Target, a DUF6318 domain-containing protein: MRPLRALAATAVALALMAGCSDDDPAPTEPSSTPTESRPPTASPTPETPEEPALPDAARKATKAGARAFISYYWDLINYAQVTGDVKALKRVSGPTCEGCRRATKAVENLYSDGGHAEGGEYALTIEKVKRLTASGSPPGAEAFIRVRNAEQRIIRGSDVETSAPKTSRFVTYLIWVDGAWRTDILEPR

Starting minibinder: MKKKSKSTQILEAFRKATPEEQREIAKAWLKYQFPDAKNPSESDVKEVLNLLRVFAQSMSDDD

Predicted complex (target, then binder):
Amino acid sequence: MRPLRALAATAVALALMAGCSDDDPAPTEPSSTPTESRPPTASPTPETPEEPALPDAARKATKAGARAFISYYWDLINYAQVTGDVKALKRVSGPTCEGCRRATKAVENLYSDGGHAEGGEYALTIEKVKRLTASGSPPGAEAFIRVRNAEQRIIRGSDVETSAPKTSRFVTYLIWVDGAWRTDILEPR
Amino acid sequence: MKKKSKSTQILEAFRKATPEEQREIAKAWLKYQFPDAKNPSESDVKEVLNLLRVFAQSMSDDD
Repeated sequence: MRPLRALAATAVALALMAGCSDDDPAPTEPSSTPTESRPPTASPTPETPEEPALPDAARKATKAGARAFISYYWDLINYAQVTGDVKALKRVSGPTCEGCRRATKAVENLYSDGGHAEGGEYALTIEKVKRLTASGSPPGAEAFIRVRNAEQRIIRGSDVETSAPKTSRFVTYLIWVDGAWRTDILEPR
Repeated sequence: MKKKSKSTQILEAFRKATPEEQREIAKAWLKYQFPDAKNPSESDVKEVLNLLRVFAQSMSDDD
């Protein structure tokens, strides 16, 4: 008997290559060798950002807690984009969340190829949150969100690709399990 | 005219389904998520059933 978790990782990578959403990276890749090895002038090197902390509000199974958790989830996406560290994002993602896997795989693929991203920060707007409660069930939440990512540069060695800002809309479903929120659906709408 | 997401369509069907149909929807959801897997385990099916029951609450007739 094979654990489904091991097989899921293989299937998701192909979906990202298909470009099913509007988040196309720019196809034009300069082949030039950059001569800009000049270091930035005395600007402090940005310190490695710290992993976002779970906000206190998100420790409650309430509508406000769900809103706080969704903000935290996208803070983790922004953190993962600039660090390559997807561990916290994975911890808060349900095992059957395909959208969560696509987000973590995109970061993993970028960093495993020796690349990184600059810019591209997501700004979140939560349009609607509906708490899901029923007797005998754990609490859940449905939310409609809009995210706008800033202009992004994807850097692989000397190759730099620039992507324009983009607005994307998602529906997301959360469940309260073992005393914490978890994202189990994240899907384009 | 908005296109409903795949999950919205599945949750609408799940809400209206009989318990036996709900098990089949959960199995199909798992096969869709993991197309290279053979049959999903009974524990995976149970977990998905619980999730879909919670999430299908969002599919009220108030739409």

All structures and outcomes here are computed predictions, and none has been tested by experiment.

## Design 1

Problem: The starting binder is the first parent. Its Gln57, in helix 3, rests against the target's Leu132 and Ala134. What does Q57E do?

Solution: The design is predicted to bind worse, and no reliable binding pose emerges. Glutamate is about the size of glutamine, so the likely cost is a charge beside nonpolar side chains.

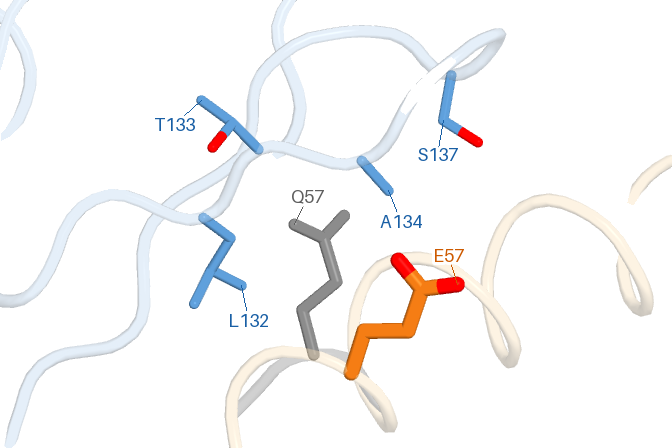
Q57E near target Leu132 and Ala134, with the old side chain gray, the new one orange and target residues blue. Dashes in these pictures mark polar contacts in a single prediction; only those that persist from model to model count as bonds in the text.

## Design 2

Problem: Asp44, in binder helix 3, makes no lasting contact with the target. Does D44V matter?

Solution: Yes, it is predicted to bind worse, with an uncertain pose. The contacts do not explain why, though valine's low helix propensity may contribute.

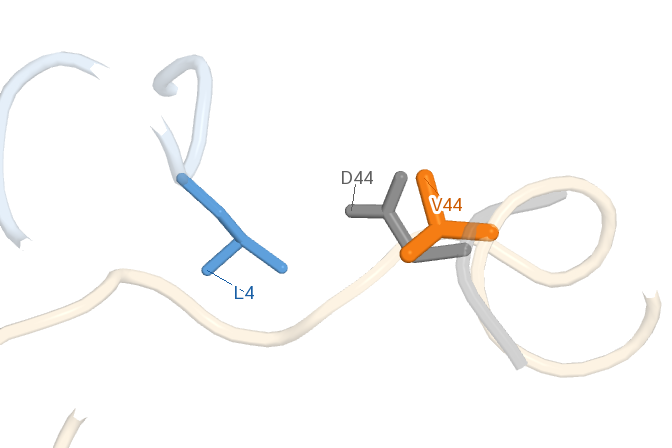
D44V overlaid on the parent's pose, with target Leu4.

## Design 3

Problem: Glu47, in binder helix 3, forms a salt bridge with target Arg182. How does E47D fare?

Solution: Although the charge is kept, the binder is predicted to bind worse and cannot be placed with confidence. Aspartate is one carbon shorter and may not reach the arginine as well.

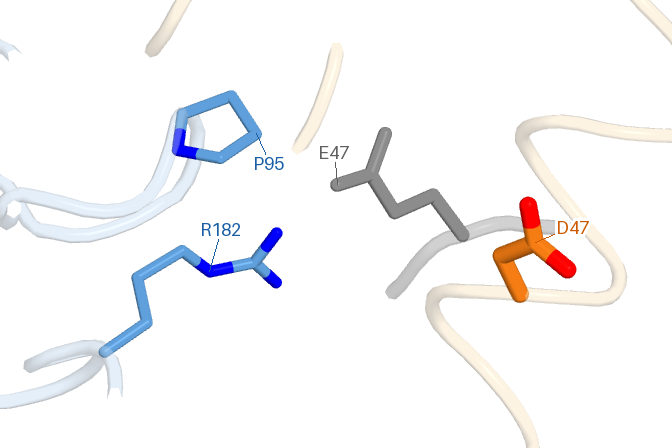
E47D with target Pro95 and Arg182.

## Design 4

Problem: Binder Gln33, in helix 2, lies against target Glu98. In helix 3, Gln57 meets target Leu132 and Ala134, and Ser60 grazes target Lys130. What follows from Q33D/Q57D/S60D?

Solution: This combination is predicted to bind far worse, with no dependable pose. Asp33 might repel Glu98, and Asp57 may suit its nonpolar neighbours poorly, but the three effects cannot be separated.

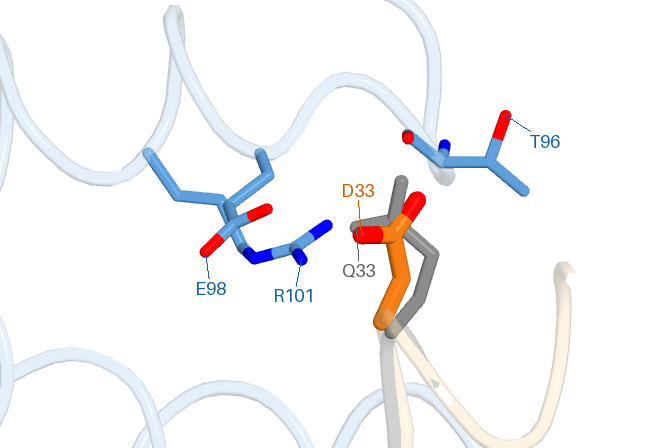
Q33D overlaid on the parent's pose, with target Thr96, Glu98 and Arg101.

## Design 5

Problem: Trp29, in binder helix 2, has no persistent target contact in the parent. What is the effect of W29L?

Solution: With leucine here, the design is predicted to bind far worse, and its placement is unresolved. No lost contact accounts for this. An aromatic ring may support the binder's fold or position helix 2.

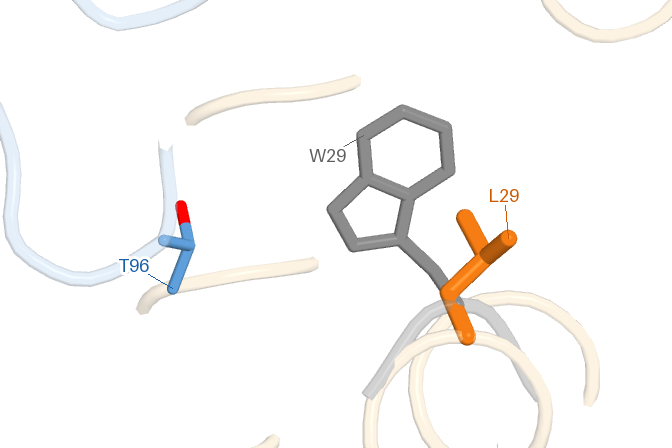
W29L overlaid on the parent's pose, with target Thr96.

## Design 6

Problem: Phe55, in binder helix 3, nestles among target Tyr173, Leu174, Ile175, Asp184 and Ile185. How does F55L compare?

Solution: It is predicted to bind far worse, and no convincing complex forms in the prediction. Leucine is still hydrophobic, which suggests that this largely nonpolar patch also needs the size and flat face of a ring.

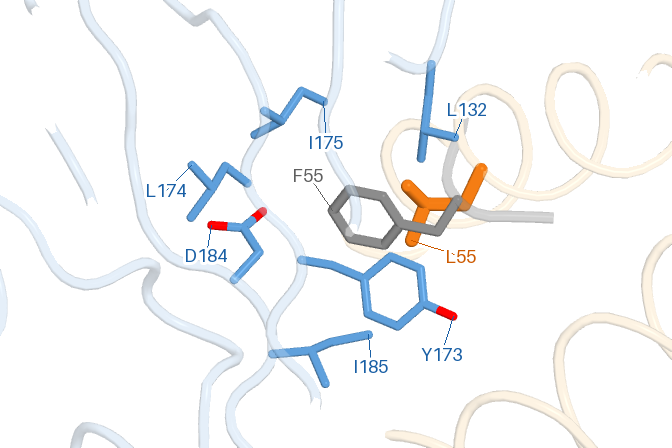
F55L with target Tyr173, Leu174, Ile175, Asp184 and Ile185.

## Design 7

Problem: Binder Phe55 touches the acidic Asp184 as well as the target's nonpolar residues. What happens with F55K?

Solution: The lysine version is predicted to bind far worse and lacks a trustworthy pose. Any attraction to Asp184 probably cannot repay losing the ring and burying a charge.

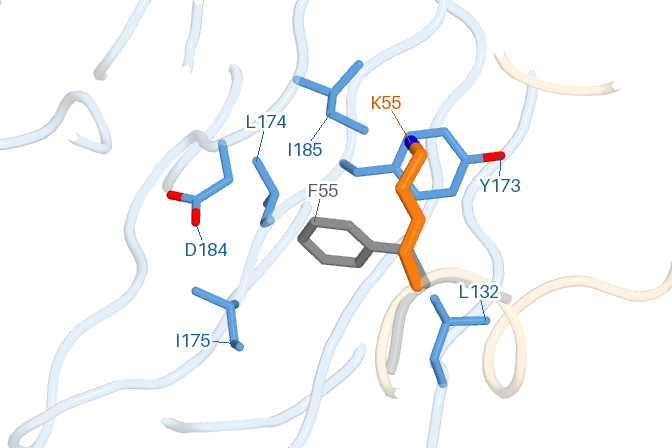
F55K overlaid on the parent's pose, with target Tyr173, Ile175, Asp184 and Ile185.

## Design 8

Problem: Q57Y puts an aromatic ring where binder Gln57 meets target Leu132 and Ala134. What is the result?

Solution: The design is predicted to bind far worse, leaving its position on the target unclear. Tyrosine may be too bulky here. Together with Q57E, this suggests a preference for a neutral side chain of moderate size.

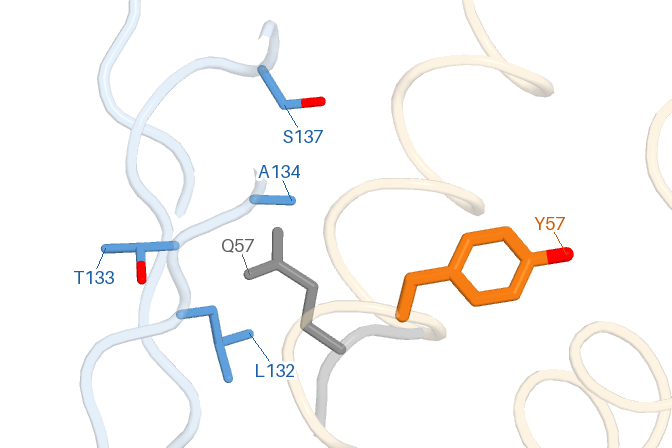
Q57Y with target Leu132, Thr133, Ala134 and Ser137.

## Design 9

Problem: F55E places an acid where binder Phe55 contacts the target patch around Tyr173, Ile175 and Asp184. How does it fare?

Solution: Glutamate gives a binder that is predicted to bind far worse, without a well-defined pose. It probably sacrifices nonpolar contact and may also repel Asp184.

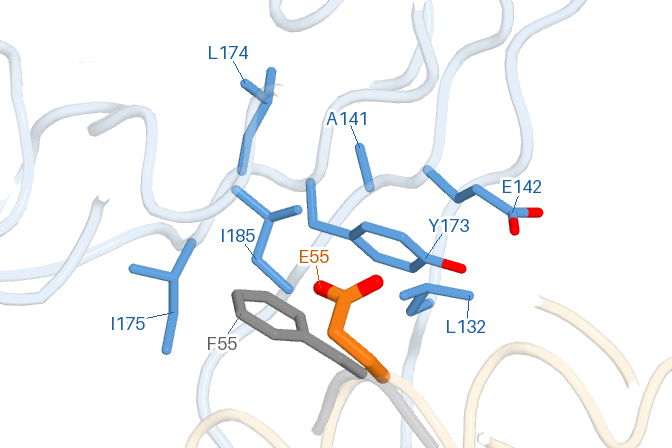
F55E overlaid on the parent's pose, with target Glu142, Tyr173, Ile175 and Ile185.

## Design 10

Problem: F55V offers the same target patch a branched, nonpolar side chain in place of binder Phe55. What changes?

Solution: This design is predicted to bind far worse, and its pose is unreliable. Valine is likely too small to cover the patch. All four replacements point to a need for the aromatic ring.

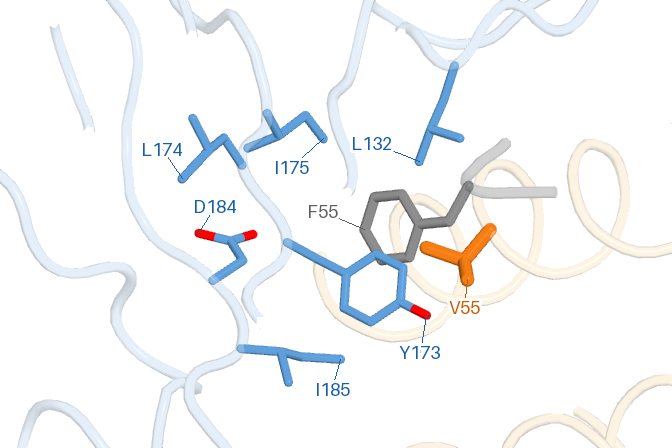
F55V with target Tyr173, Leu174, Ile175, Asp184 and Ile185.

## Design 11

Problem: Binder Trp29 has no stable target contact. In helix 3, Val54 leans on target Ile175, while Ser58 touches target Leu132 and Glu142 and hydrogen-bonds to Tyr173. What does W29N/V54N/S58T do?

Solution: It is predicted to bind far worse, with no clear placement. Losing the ring at 29 could be enough, judging by W29L, but a polar Asn54 or a branched Thr58 may also contribute.

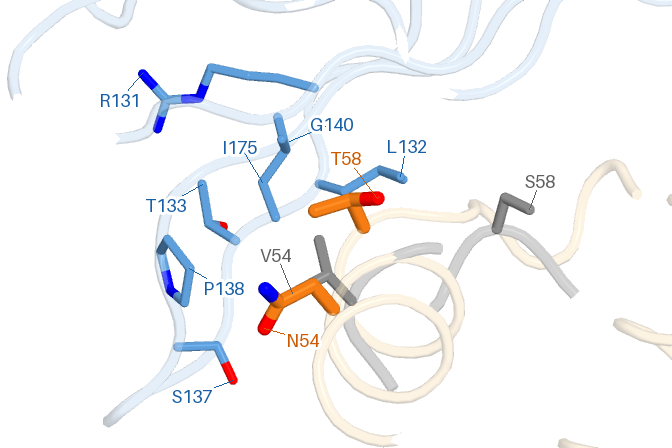
V54N/S58T overlaid on the parent's pose, with target Leu132, Thr133, Ser137 and Ile175.

## Design 12

Problem: Lys31, in binder helix 2, makes no lasting target contact. Does K31R matter?

Solution: Yes, the design is predicted to bind better and becomes the parent. Arg31 has no steady partner on the target either. Elsewhere, binder Gln33 gains contact with target Thr96, and binder Val54 with target Leu132. Binder Phe34 and Leu51 lose touch with target Arg101 and Asp184 respectively, and binder Glu47 loses its salt bridge to Arg182. The benefit seems indirect, perhaps a shift in how the helices sit.

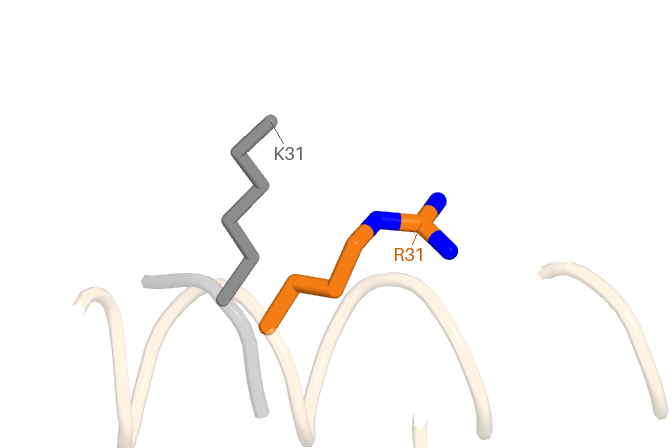
K31R, with no target residue close enough to be drawn.

## Design 13

Problem: Binder Gln33 now rests on target Thr96 and hydrogen-bonds to Arg101. What comes of Q33N?

Solution: The binder is predicted to bind better, so Q33N joins K31R in the parent. Asn33 keeps both contacts. Binder Trp29 now touches and hydrogen-bonds to target Thr96, and binder Lys6 gains a salt bridge with target Glu98. The shorter amide may let this side of the binder settle closer.

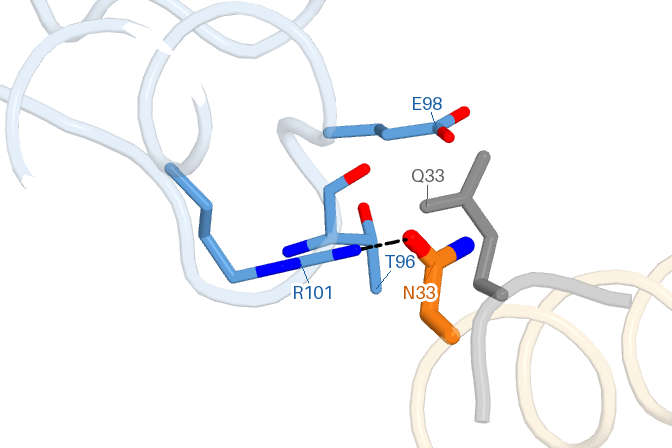
Q33N with target Thr96, Glu98 and Arg101.

## Design 14

Problem: Ser7, in binder helix 1, touches target Ile185 and makes backbone and side-chain hydrogen bonds with Glu187. Binder Val54 contacts target Leu132 and Ile175, and the binder's terminal Asp63 has no regular partner. How does S7H/V54L/D63E fare?

Solution: The trio is predicted to bind far worse. His7 touches Ile185 and Glu187 and keeps one hydrogen bond, but loses the backbone one. Leu54 adds target Thr133 and Ser137, while Glu63 stays free. Binder Ser58 gains a hydrogen bond to target Glu142, yet binder Lys6, Phe55 and Gln57 lose their contacts with target Glu98, Ile175 and Leu132 respectively. Extra bulk at 7 or 54 may unseat the binder, though neither is tested alone.

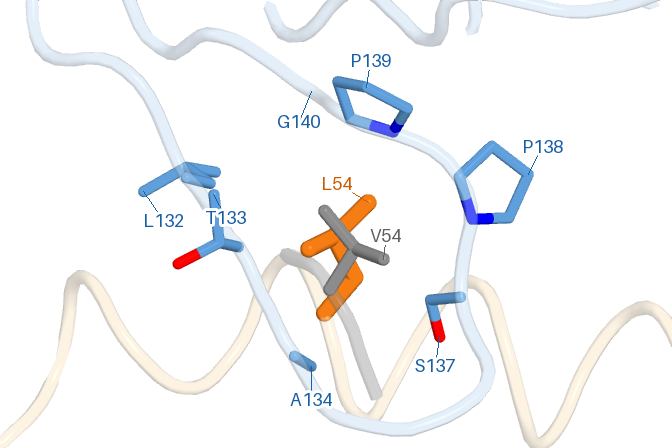
V54L with target Leu132, Thr133, Ala134 and Ser137.

## Design 15

Problem: Tyr32, in binder helix 2, lies against target Glu98 and hydrogen-bonds to it. In helix 3, Asn50 brushes target Ser137, and Ser58 sits among target Leu132, Glu142 and Tyr173, hydrogen-bonding to the last. What does Y32N/N50L/S58Y do?

Solution: This design is predicted to bind far worse, and no credible pose is found. Tyrosine may not fit the space around Ser58, and Asn32 may fall short of Glu98. No single mutation can be blamed.

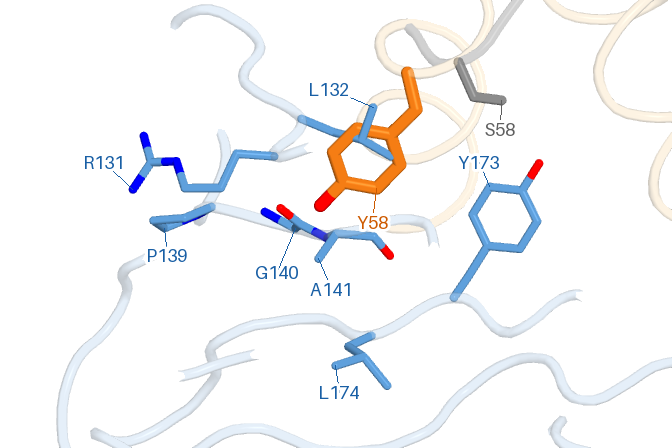
S58Y overlaid on the parent's pose, with target Leu132, Gly140 and Tyr173.

## Design 16

Problem: Binder Trp29 hydrogen-bonds to target Thr96 and touches both it and Ile185. Phe34, in a binder loop, rests on target Pro95 and Thr96, and binder Asn50 just reaches target Ser137. What follows from W29Y/F34N/N50A?

Solution: The combination is predicted to bind better, and all three mutations are kept. Tyr29 retains only the packing against Thr96, and Asn34 has no steady contact. Ala50 sits against Ser137 and forms a backbone hydrogen bond with it, while binder Asn33 gains one with target Arg101. Binder Val54 trades target Ile175 for Thr133 and Ala134, and binder Gln57 leaves target Leu132. A small residue at 50 may let helix 3 approach the target loop while tyrosine preserves a ring at 29, but the credit cannot be divided.

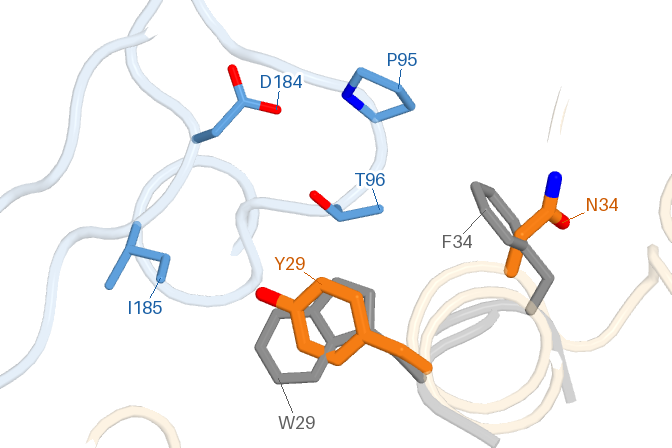
W29Y/F34N with target Pro95, Thr96, Asp184 and Ile185.

## What the target wants

The best design carries W29Y/K31R/Q33N/F34N/N50A. It is predicted to bind far better than the start, with a confidently modelled interface.

Final sequence: MKKKSKSTQILEAFRKATPEEQREIAKAYLRYNNPDAKNPSESDVKEVLALLRVFAQSMSDDD

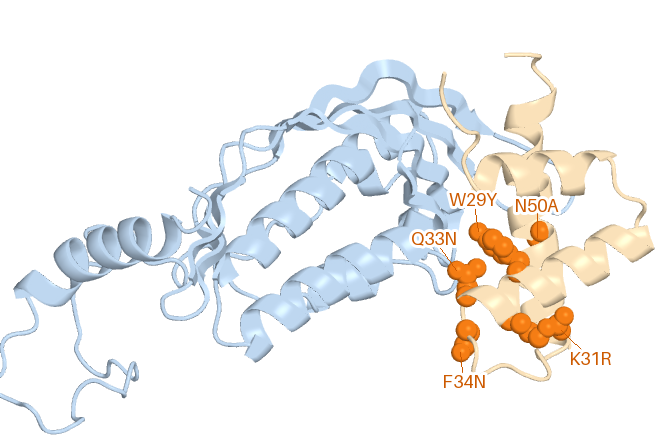
The final complex, with the target pale blue, the binder pale orange and side chains that differ from the start as orange spheres.

The predictions favor a helix 3 anchored by Phe55 on the target's strand residues Tyr173, Leu174, Ile175, Asp184 and Ile185. Around it they favor compact binder side chains: Ala50 and Val54 against the target stretch from Leu132 to Ser137, and Ser58 hydrogen-bonded to target Tyr173. Neutral Gln57 suits target Ala134, and Glu47 has the length to pair with target Arg182, as it does in the final complex.

In binder helix 2, they favor an aromatic residue at 29 beside target Thr96, Tyr32 on target Glu98, and a short, neutral amide at 33 for target Arg101. Arginine is preferred to lysine at 31 despite making no steady contact. Near the binder's N-terminus, Ser5 and Ser7 hydrogen-bond to target Glu187, Lys6 pairs with target Glu98, and Leu11 rests on target Tyr173.

The predictions argue against aliphatic or charged replacements for Phe55, leucine at 29, valine at 44, aspartate at 47, and glutamate or tyrosine at 57. Added bulk at 7, 54 or 58 and added acids at 33 or 60 also look unfavorable, though that evidence comes only from combined mutations.